# Tuning a minibinder against holo-[acyl-carrier-protein] synthase

The target is holo-[acyl-carrier-protein] synthase from Aliivibrio fischeri.

Target sequence: MAIVGLGTDIAEIERVEKALSRSGDAFAERILSQSEFEIYQELKQKGRFLAKRFAAKEAASKALGTGIAHGVTFHDFTISNDENGKPMLTLSGKALELSQKSHIANIHLTISDERHYAVATVIFES

Starting binder: MSLSEEYRELAELFEKQGGNPAIVEFMKEQARSFEKIEKEHPEMRPVLAPQRKVLEKMRKKLEKKQ

Computed backbone of the complex, before any changes:
């Protein structure tokens, strides 16, 4: 077992809420995969939800070593929940390709938030 | 321990086990970044606790490695 990547990101909820106010659902669609967007549409606290997903995907892209760049997009990452509500991260596209080259076998995702901030950490383990 | 201290401990342990130097340096950079955040914004410590705990579990897992 070895750590092959990790990243932590902090997102300011108010900045995400301002972006939503300015651009509406189009902003959310840039960040969220289709399955995530369908959940987002039913939520009351849309800004908080989006900030958590933004922080998580930024952390994951840092853990890959790329950031959201070099062919890696926000849509390469999908966050869902298991039966107990634990957040799970699924990779696709370029992010999946890179993860396979790095022999990533386990993904640890942690998301937390408070009034002003959402924080996420991603650890990739081979 | 704080998140900063956990990153630093993880970096030291990973380095002693012959871990990738680039990852060790990244852990140290994260330790420095969160030390500043935790000092300047102590209200963030409860928010960072879950992050600290995931690193703690990883560190303990590495400590048990054969």

All structures and outcomes described here are computed predictions, and none has been measured in an experiment.

## 1. What does I37W/P50N/Q51P do?

Binder Ile37, on helix 2, grazes target Ile10. On helix 3, Pro50 rests against target Ser112, while Gln51 hydrogen-bonds to target Ser112, Thr121 and the Val119 backbone. The combination is predicted to be harmless, with no real gain, so the starting design remains the baseline. Pro51 loses those hydrogen bonds but touches target Thr8 and Val119, and Trp37 covers target Ile10 and Tyr117. The added packing may offset the loss.

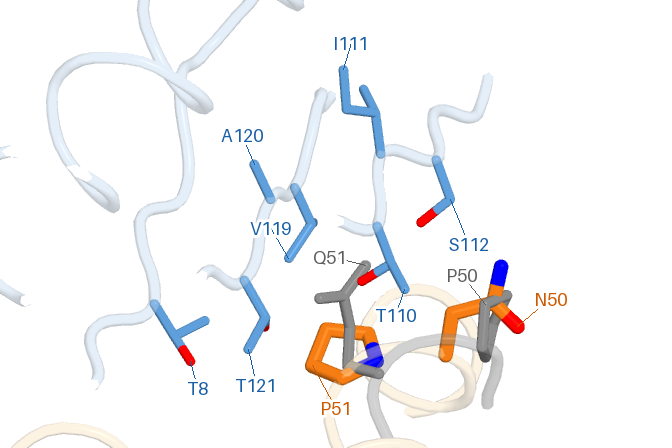
Q51P and P50N near target Thr8, Ser112, Val119 and Thr121, with old side chains gray, new ones orange and target residues blue. Each close-up shows one of several predicted models, with close polar atoms joined by dashes; a bond that most other predictions lack is treated as absent in the text.

## 2. How does F14Y/F34N/V47N fare?

The binder's Phe14, Phe34 and Val47, one on each helix, lie against target Ile3, Thr8 and Glu114 respectively. Making all three more polar is predicted to be harmful. The binder can no longer be placed reliably, possibly for lack of nonpolar surface, though no single substitution can be blamed.

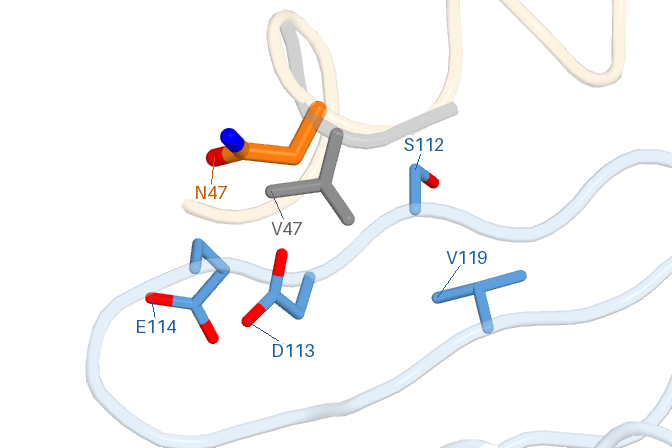
V47N beside target Ser112, Asp113, Glu114 and Val119.

## 3. What happens with L62V?

Leu62, late in the binder's helix 3, touches target Met1. Shortening it to valine is predicted to be helpful, and this becomes the baseline. Val62 meets target Ile3 instead, which may be a steadier hydrophobic partner than the very first residue of a chain.

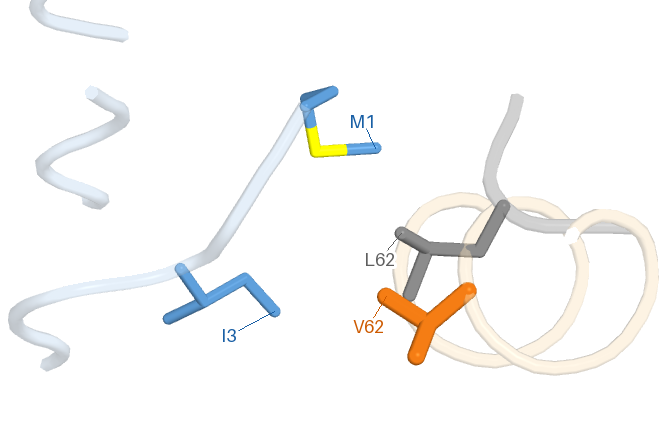
L62V with target Met1 and Ile3.

## 4. What does a charge do in V47K?

In this baseline, binder Val47 sits against target Glu114 and Tyr117. Lysine here is predicted to be harmful, and leaves the binding geometry uncertain. A nearby glutamate does not guarantee a useful salt bridge, and the site probably suits a compact nonpolar group better than a long, charged one.

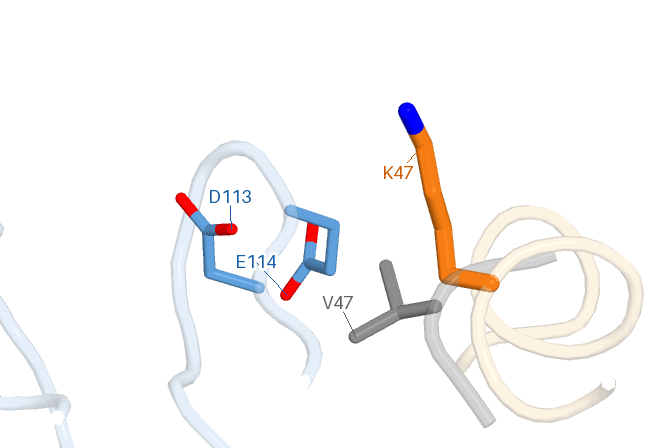
V47K near target Asp113 and Glu114, with the old binder overlaid on the new pose.

## 5. What comes of I23N/K65L?

Binder Ile23, on helix 2, contacts target Val4 and Leu64, while Lys65, at the end of helix 3, skims target Met1. The pair is predicted to be helpful and is carried forward. Leu65 settles against target Met1, whereas Asn23 only brushes target Val4, Leu64 and Gly65. Binder Met27 and Met58 also reach target Gly5 and His108 respectively. The gain could come from the hydrophobic pairing at the tip or from a small resettling of the helices.

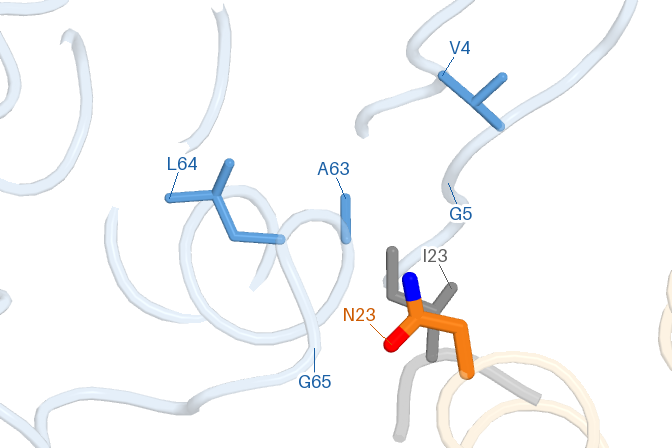
I23N among target Val4, Gly5, Ala63, Leu64 and Gly65.

## 6. How does the binder respond to F26Y/K28R/V47A?

On the binder's helix 2, Phe26 leans on target Lys62 and Gly65, and Lys28 has no lasting contact. Val47 touches target Glu114 and Tyr117. Together, the substitutions are predicted to be harmful. Of those target partners, Tyr26 keeps only Lys62 and Ala47 only Glu114, while Arg28 stays unengaged. Thinner packing at either site could be responsible.

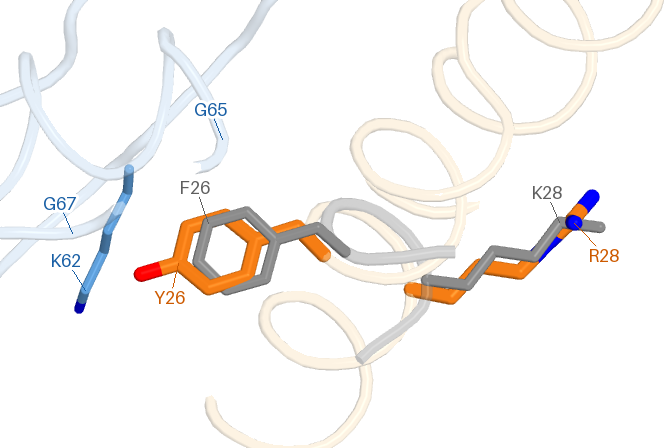
F26Y and K28R, shown with target Lys62, Gly65 and Gly67.

## 7. What does a ring change in M44F?

Binder Met44, on helix 3, lies against target Ile10 and Tyr117. The swap is predicted to be harmful. Phe44 keeps both partners, but binder Gln51 loses its hydrogen bond to the target's Val119 backbone. A rigid ring may nudge the helix where flexible methionine could adapt.

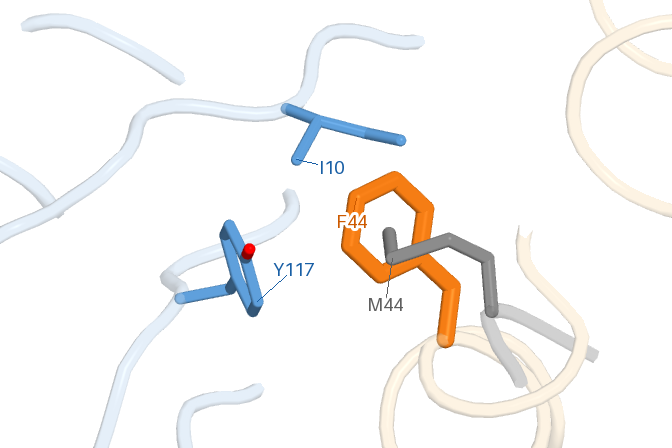
M44F next to target Ile10 and Tyr117.

## 8. What about V47A alone?

This trial isolates the trimming of binder Val47, the neighbor of target Glu114 and Tyr117. On its own, it is predicted to be harmful. Ala47 gains a backbone hydrogen bond to target Ser112 but loses Tyr117, and binder Leu48 parts from target Ile10. Valine's branched bulk seems to matter, and its loss could account for trial 6.

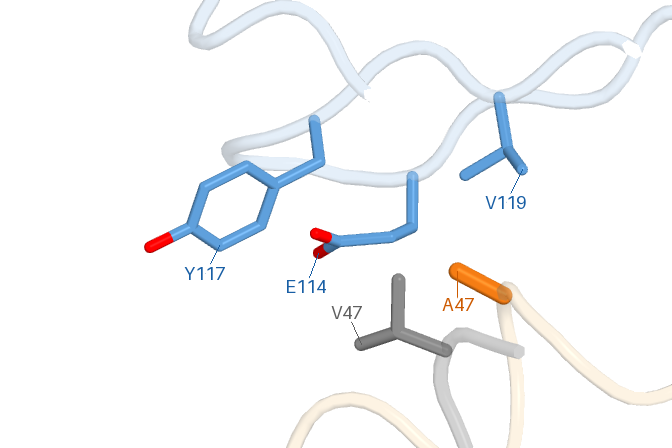
V47A with target Glu114, Tyr117 and Val119.

## 9. Where does Q17A/V24L/Q30K lead?

Binder Gln17, on helix 1, lightly touches target Ala2 and Ile3. On helix 2, Val24 has no steady partner, while Gln30 hydrogen-bonds to the target backbone at Leu6 and Thr8. This set is predicted to be very harmful. Ala17 and Leu24 make no lasting contacts. Lys30 forms a salt bridge with target Asp9, but drops the Leu6 bond and puts a positive charge near target Lys62. Repulsion is plausible, although the other substitutions may matter as much or more.

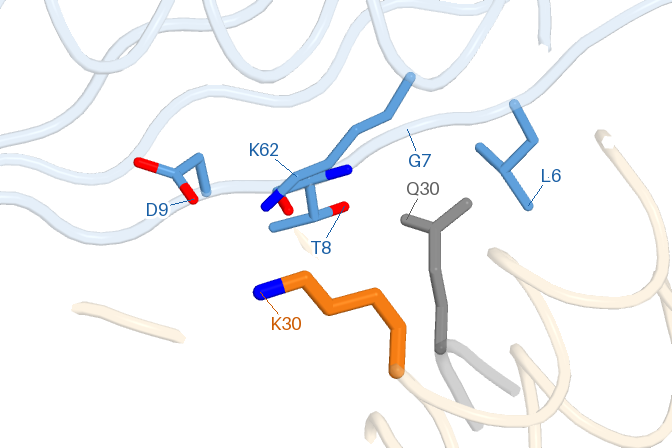
Q30K near target Leu6, Thr8, Asp9 and Lys62.

## 10. What is the effect of P50K?

The binder's Pro50 rests on target Ser112. Replacing it with lysine is predicted to be harmful. Lys50 hardly reaches that serine, and binder Gln30 loses its bond to the target's Leu6 backbone. Proline is usually awkward in a helix, but here a short side chain may simply fit better, which agrees with the asparagine tolerated in trial 1.

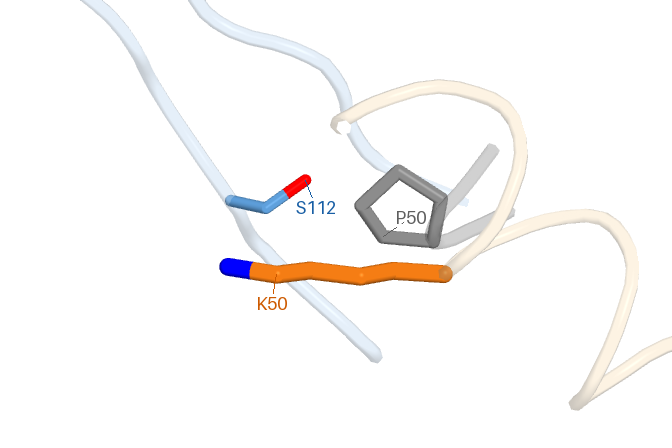
P50K beside target Ser112.

## 11. How does Q51M play out?

Binder Gln51 hydrogen-bonds across the target's strands, to Ser112, Thr121 and the Val119 backbone. Methionine, similar in size, is predicted to be very harmful, and no dependable pose emerges. It probably leaves those polar groups without partners. Proline also gave up these bonds in trial 1, but came with other substitutions that may have compensated.

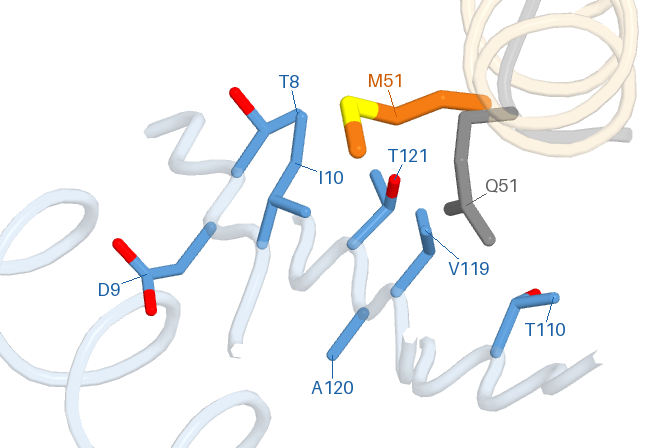
Q51M among target Thr8, Thr110, Val119 and Thr121.

## 12. What follows from Q17V?

Gln17 of the binder makes only glancing contact with target Ala2 and Ile3. Valine in its place is predicted to be very harmful, with the binder's position left unresolved. The contacts do not explain so large an effect. It does raise the possibility that losing Gln17 contributed in trial 9.

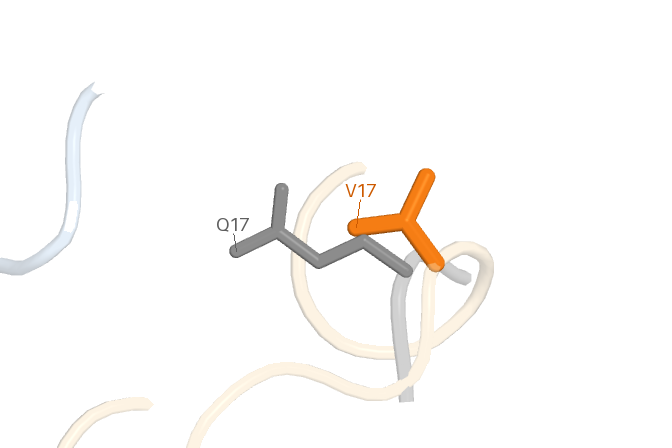
Q17V with the old binder overlaid on the new pose and no target residue near enough to draw.

## 13. What does Y7F/Q17N/Q30K bring?

Binder Tyr7, on helix 1, lies against target Leu6 and Thr8. Both it and Gln30 hydrogen-bond to the target's Thr8 backbone, while Gln17 skims target Ala2 and Ile3. The trio is predicted to be very harmful and yields no trustworthy complex. Disturbing two backbone partners could be costly, but Gln17 is replaced again, so the cause stays open.

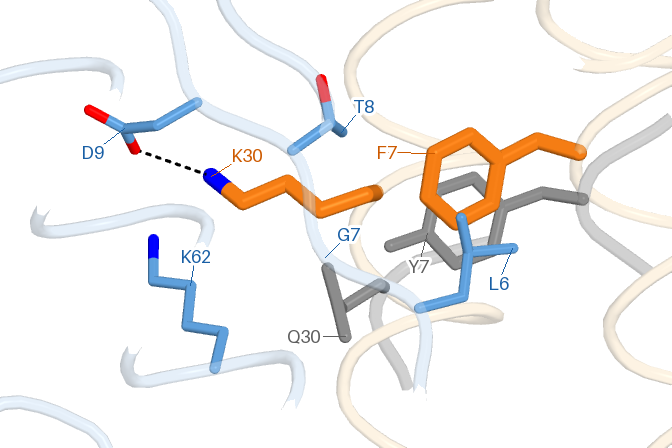
Q30K and Y7F with target Leu6, Thr8, Asp9 and Lys62.

## 14. How does Y7L compare?

Leucine removes both the ring that binder Tyr7 lays against target Leu6 and Thr8 and the hydroxyl that bonds to the Thr8 backbone. The change is predicted to be very helpful and joins the baseline. Leu7 still touches target Thr8, binder Phe14 gains target Gly5 and Leu6, and binder Ala22 reaches target Gly65. A smaller side chain may let the helices seat better, outweighing the lost hydrogen bond.

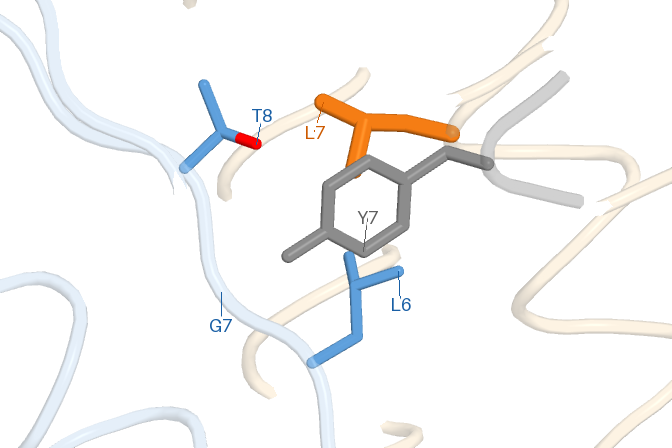
Y7L alongside target Leu6, Gly7 and Thr8.

## 15. What happens with F26Q/M27I?

Binder Phe26 now spans target Lys62 and the Gly65–Gly67 loop, and its neighbor Met27 touches target Leu6. Changing both is predicted to be very harmful. Ile27 keeps its partner. Gln26 hydrogen-bonds to the target backbone at Leu6 and Lys62 but leaves the loop, and binder Phe14 loses much of its packing. The new bonds apparently cannot replace a broad aromatic face, though the branched isoleucine may also disturb the helix.

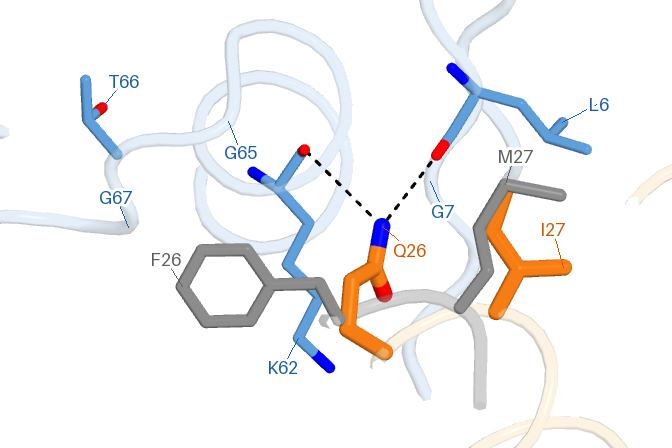
F26Q and M27I near target Leu6, Lys62, Gly65, Thr66 and Gly67.

## 16. What does moving a ring do in F34S/L48F?

The binder's Phe34 covers target Thr8, Asp9, Ile10 and Val119, and its Leu48, on helix 3, also touches that valine. This exchange is predicted to be very harmful. Ser34 merely grazes target Ile10, while Phe48 contacts target Ile10 and Val119. The new ring probably fails to fill the space the old one leaves.

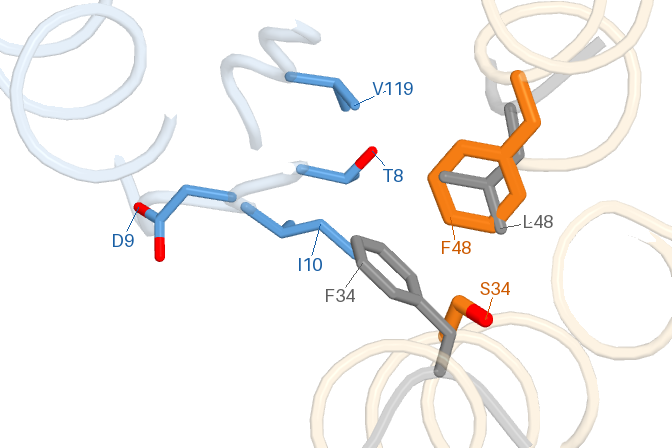
F34S and L48F with target Thr8, Asp9, Ile10 and Val119.

## 17. How does L13V/Q51H/L65Q fare?

Binder Leu13, on helix 1, has no steady contact, and Leu65 now only brushes target Met1. Gln51 hydrogen-bonds to target Ser112 and the Val119 backbone. The combination is predicted to be slightly helpful, and all three substitutions are kept. His51 retains both bonds, adds one to target Thr121 and spreads over target Thr110, Ile111 and Val119–Thr121. Contacts at Val13 and Gln65 are unchanged, so histidine is the likeliest contributor, although it is not tested alone.

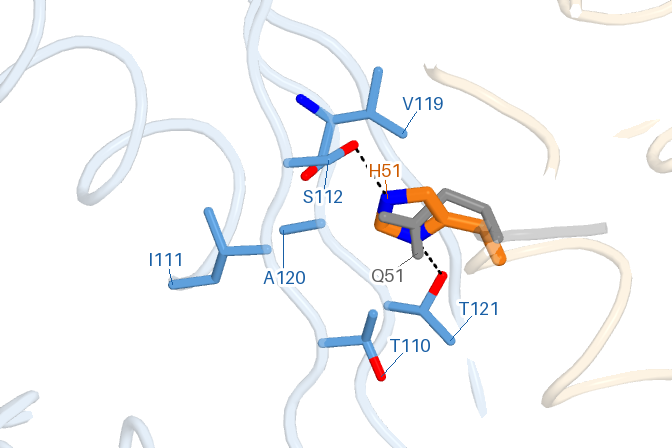
Q51H against target Thr110–Ser112 and Val119–Thr121.

## 18. What about F26Y alone?

This substitution adds a hydroxyl to binder Phe26, which lies over target Lys62 and Gly65–Gly67. It is predicted to be harmless but brings no clear benefit, so the baseline stands. Tyr26 keeps the same partners, suggesting that the ring is what counts and that V47A was the larger problem in trial 6.

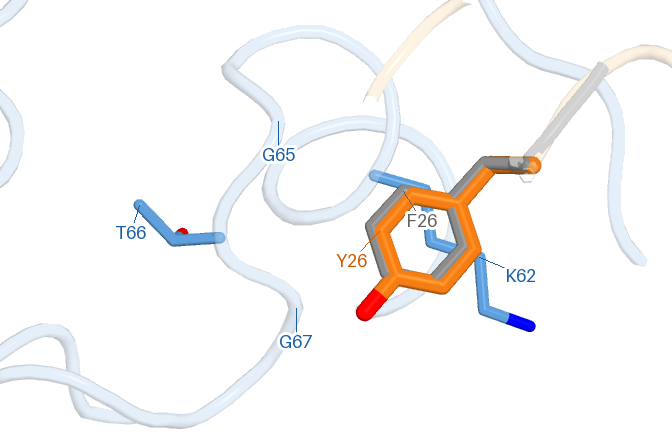
F26Y with target Lys62, Gly65, Thr66 and Gly67.

## What does this target want from a binder?

The best design comes from trial 17 and carries Y7L/L13V/I23N/Q51H/L62V/K65Q relative to the start, over which it is predicted to be a large improvement.

Final binder: MSLSEELRELAEVFEKQGGNPANVEFMKEQARSFEKIEKEHPEMRPVLAPHRKVLEKMRKKVEKQQ

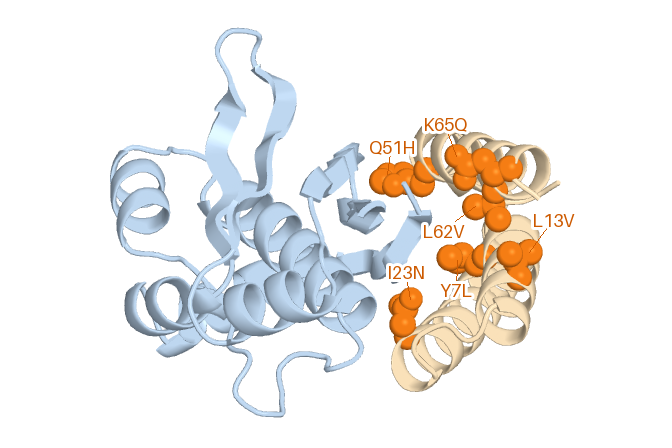
The final complex, with the target pale blue, the binder pale orange and side chains that differ from the start as orange spheres.

The predictions favor well-fitted nonpolar side chains along the target's strands. Binder Phe14 covers target Ile3, Gly5 and Leu6, and Phe34 covers target Thr8–Ile10 and Val119. Shape matters at several other binder positions: leucine is preferred to tyrosine at 7, methionine to phenylalanine at 44, valine to alanine or lysine at 47, and valine to leucine at 62. Position 26 appears to need an aromatic ring, phenylalanine or tyrosine, against the target's Gly65–Gly67 loop.

Polar side chains are favored where the target offers hydrogen-bond partners. Histidine or glutamine at binder position 51 engages target Ser112, Thr121 and the Val119 backbone. In the final model, binder Asn23 bonds to the target backbone at Leu6 and Lys62, Gln30 does so at target Thr8, and Lys61 forms a salt bridge with target Glu125.

On the binder, the predictions argue against lysine at 47 or 50, methionine at 51, and replacing Gln17, whose role remains unexplained. Less firmly, because these changes appear only in combinations, they discourage lysine at 30 and trading the rings at 26 or 34 for smaller polar side chains.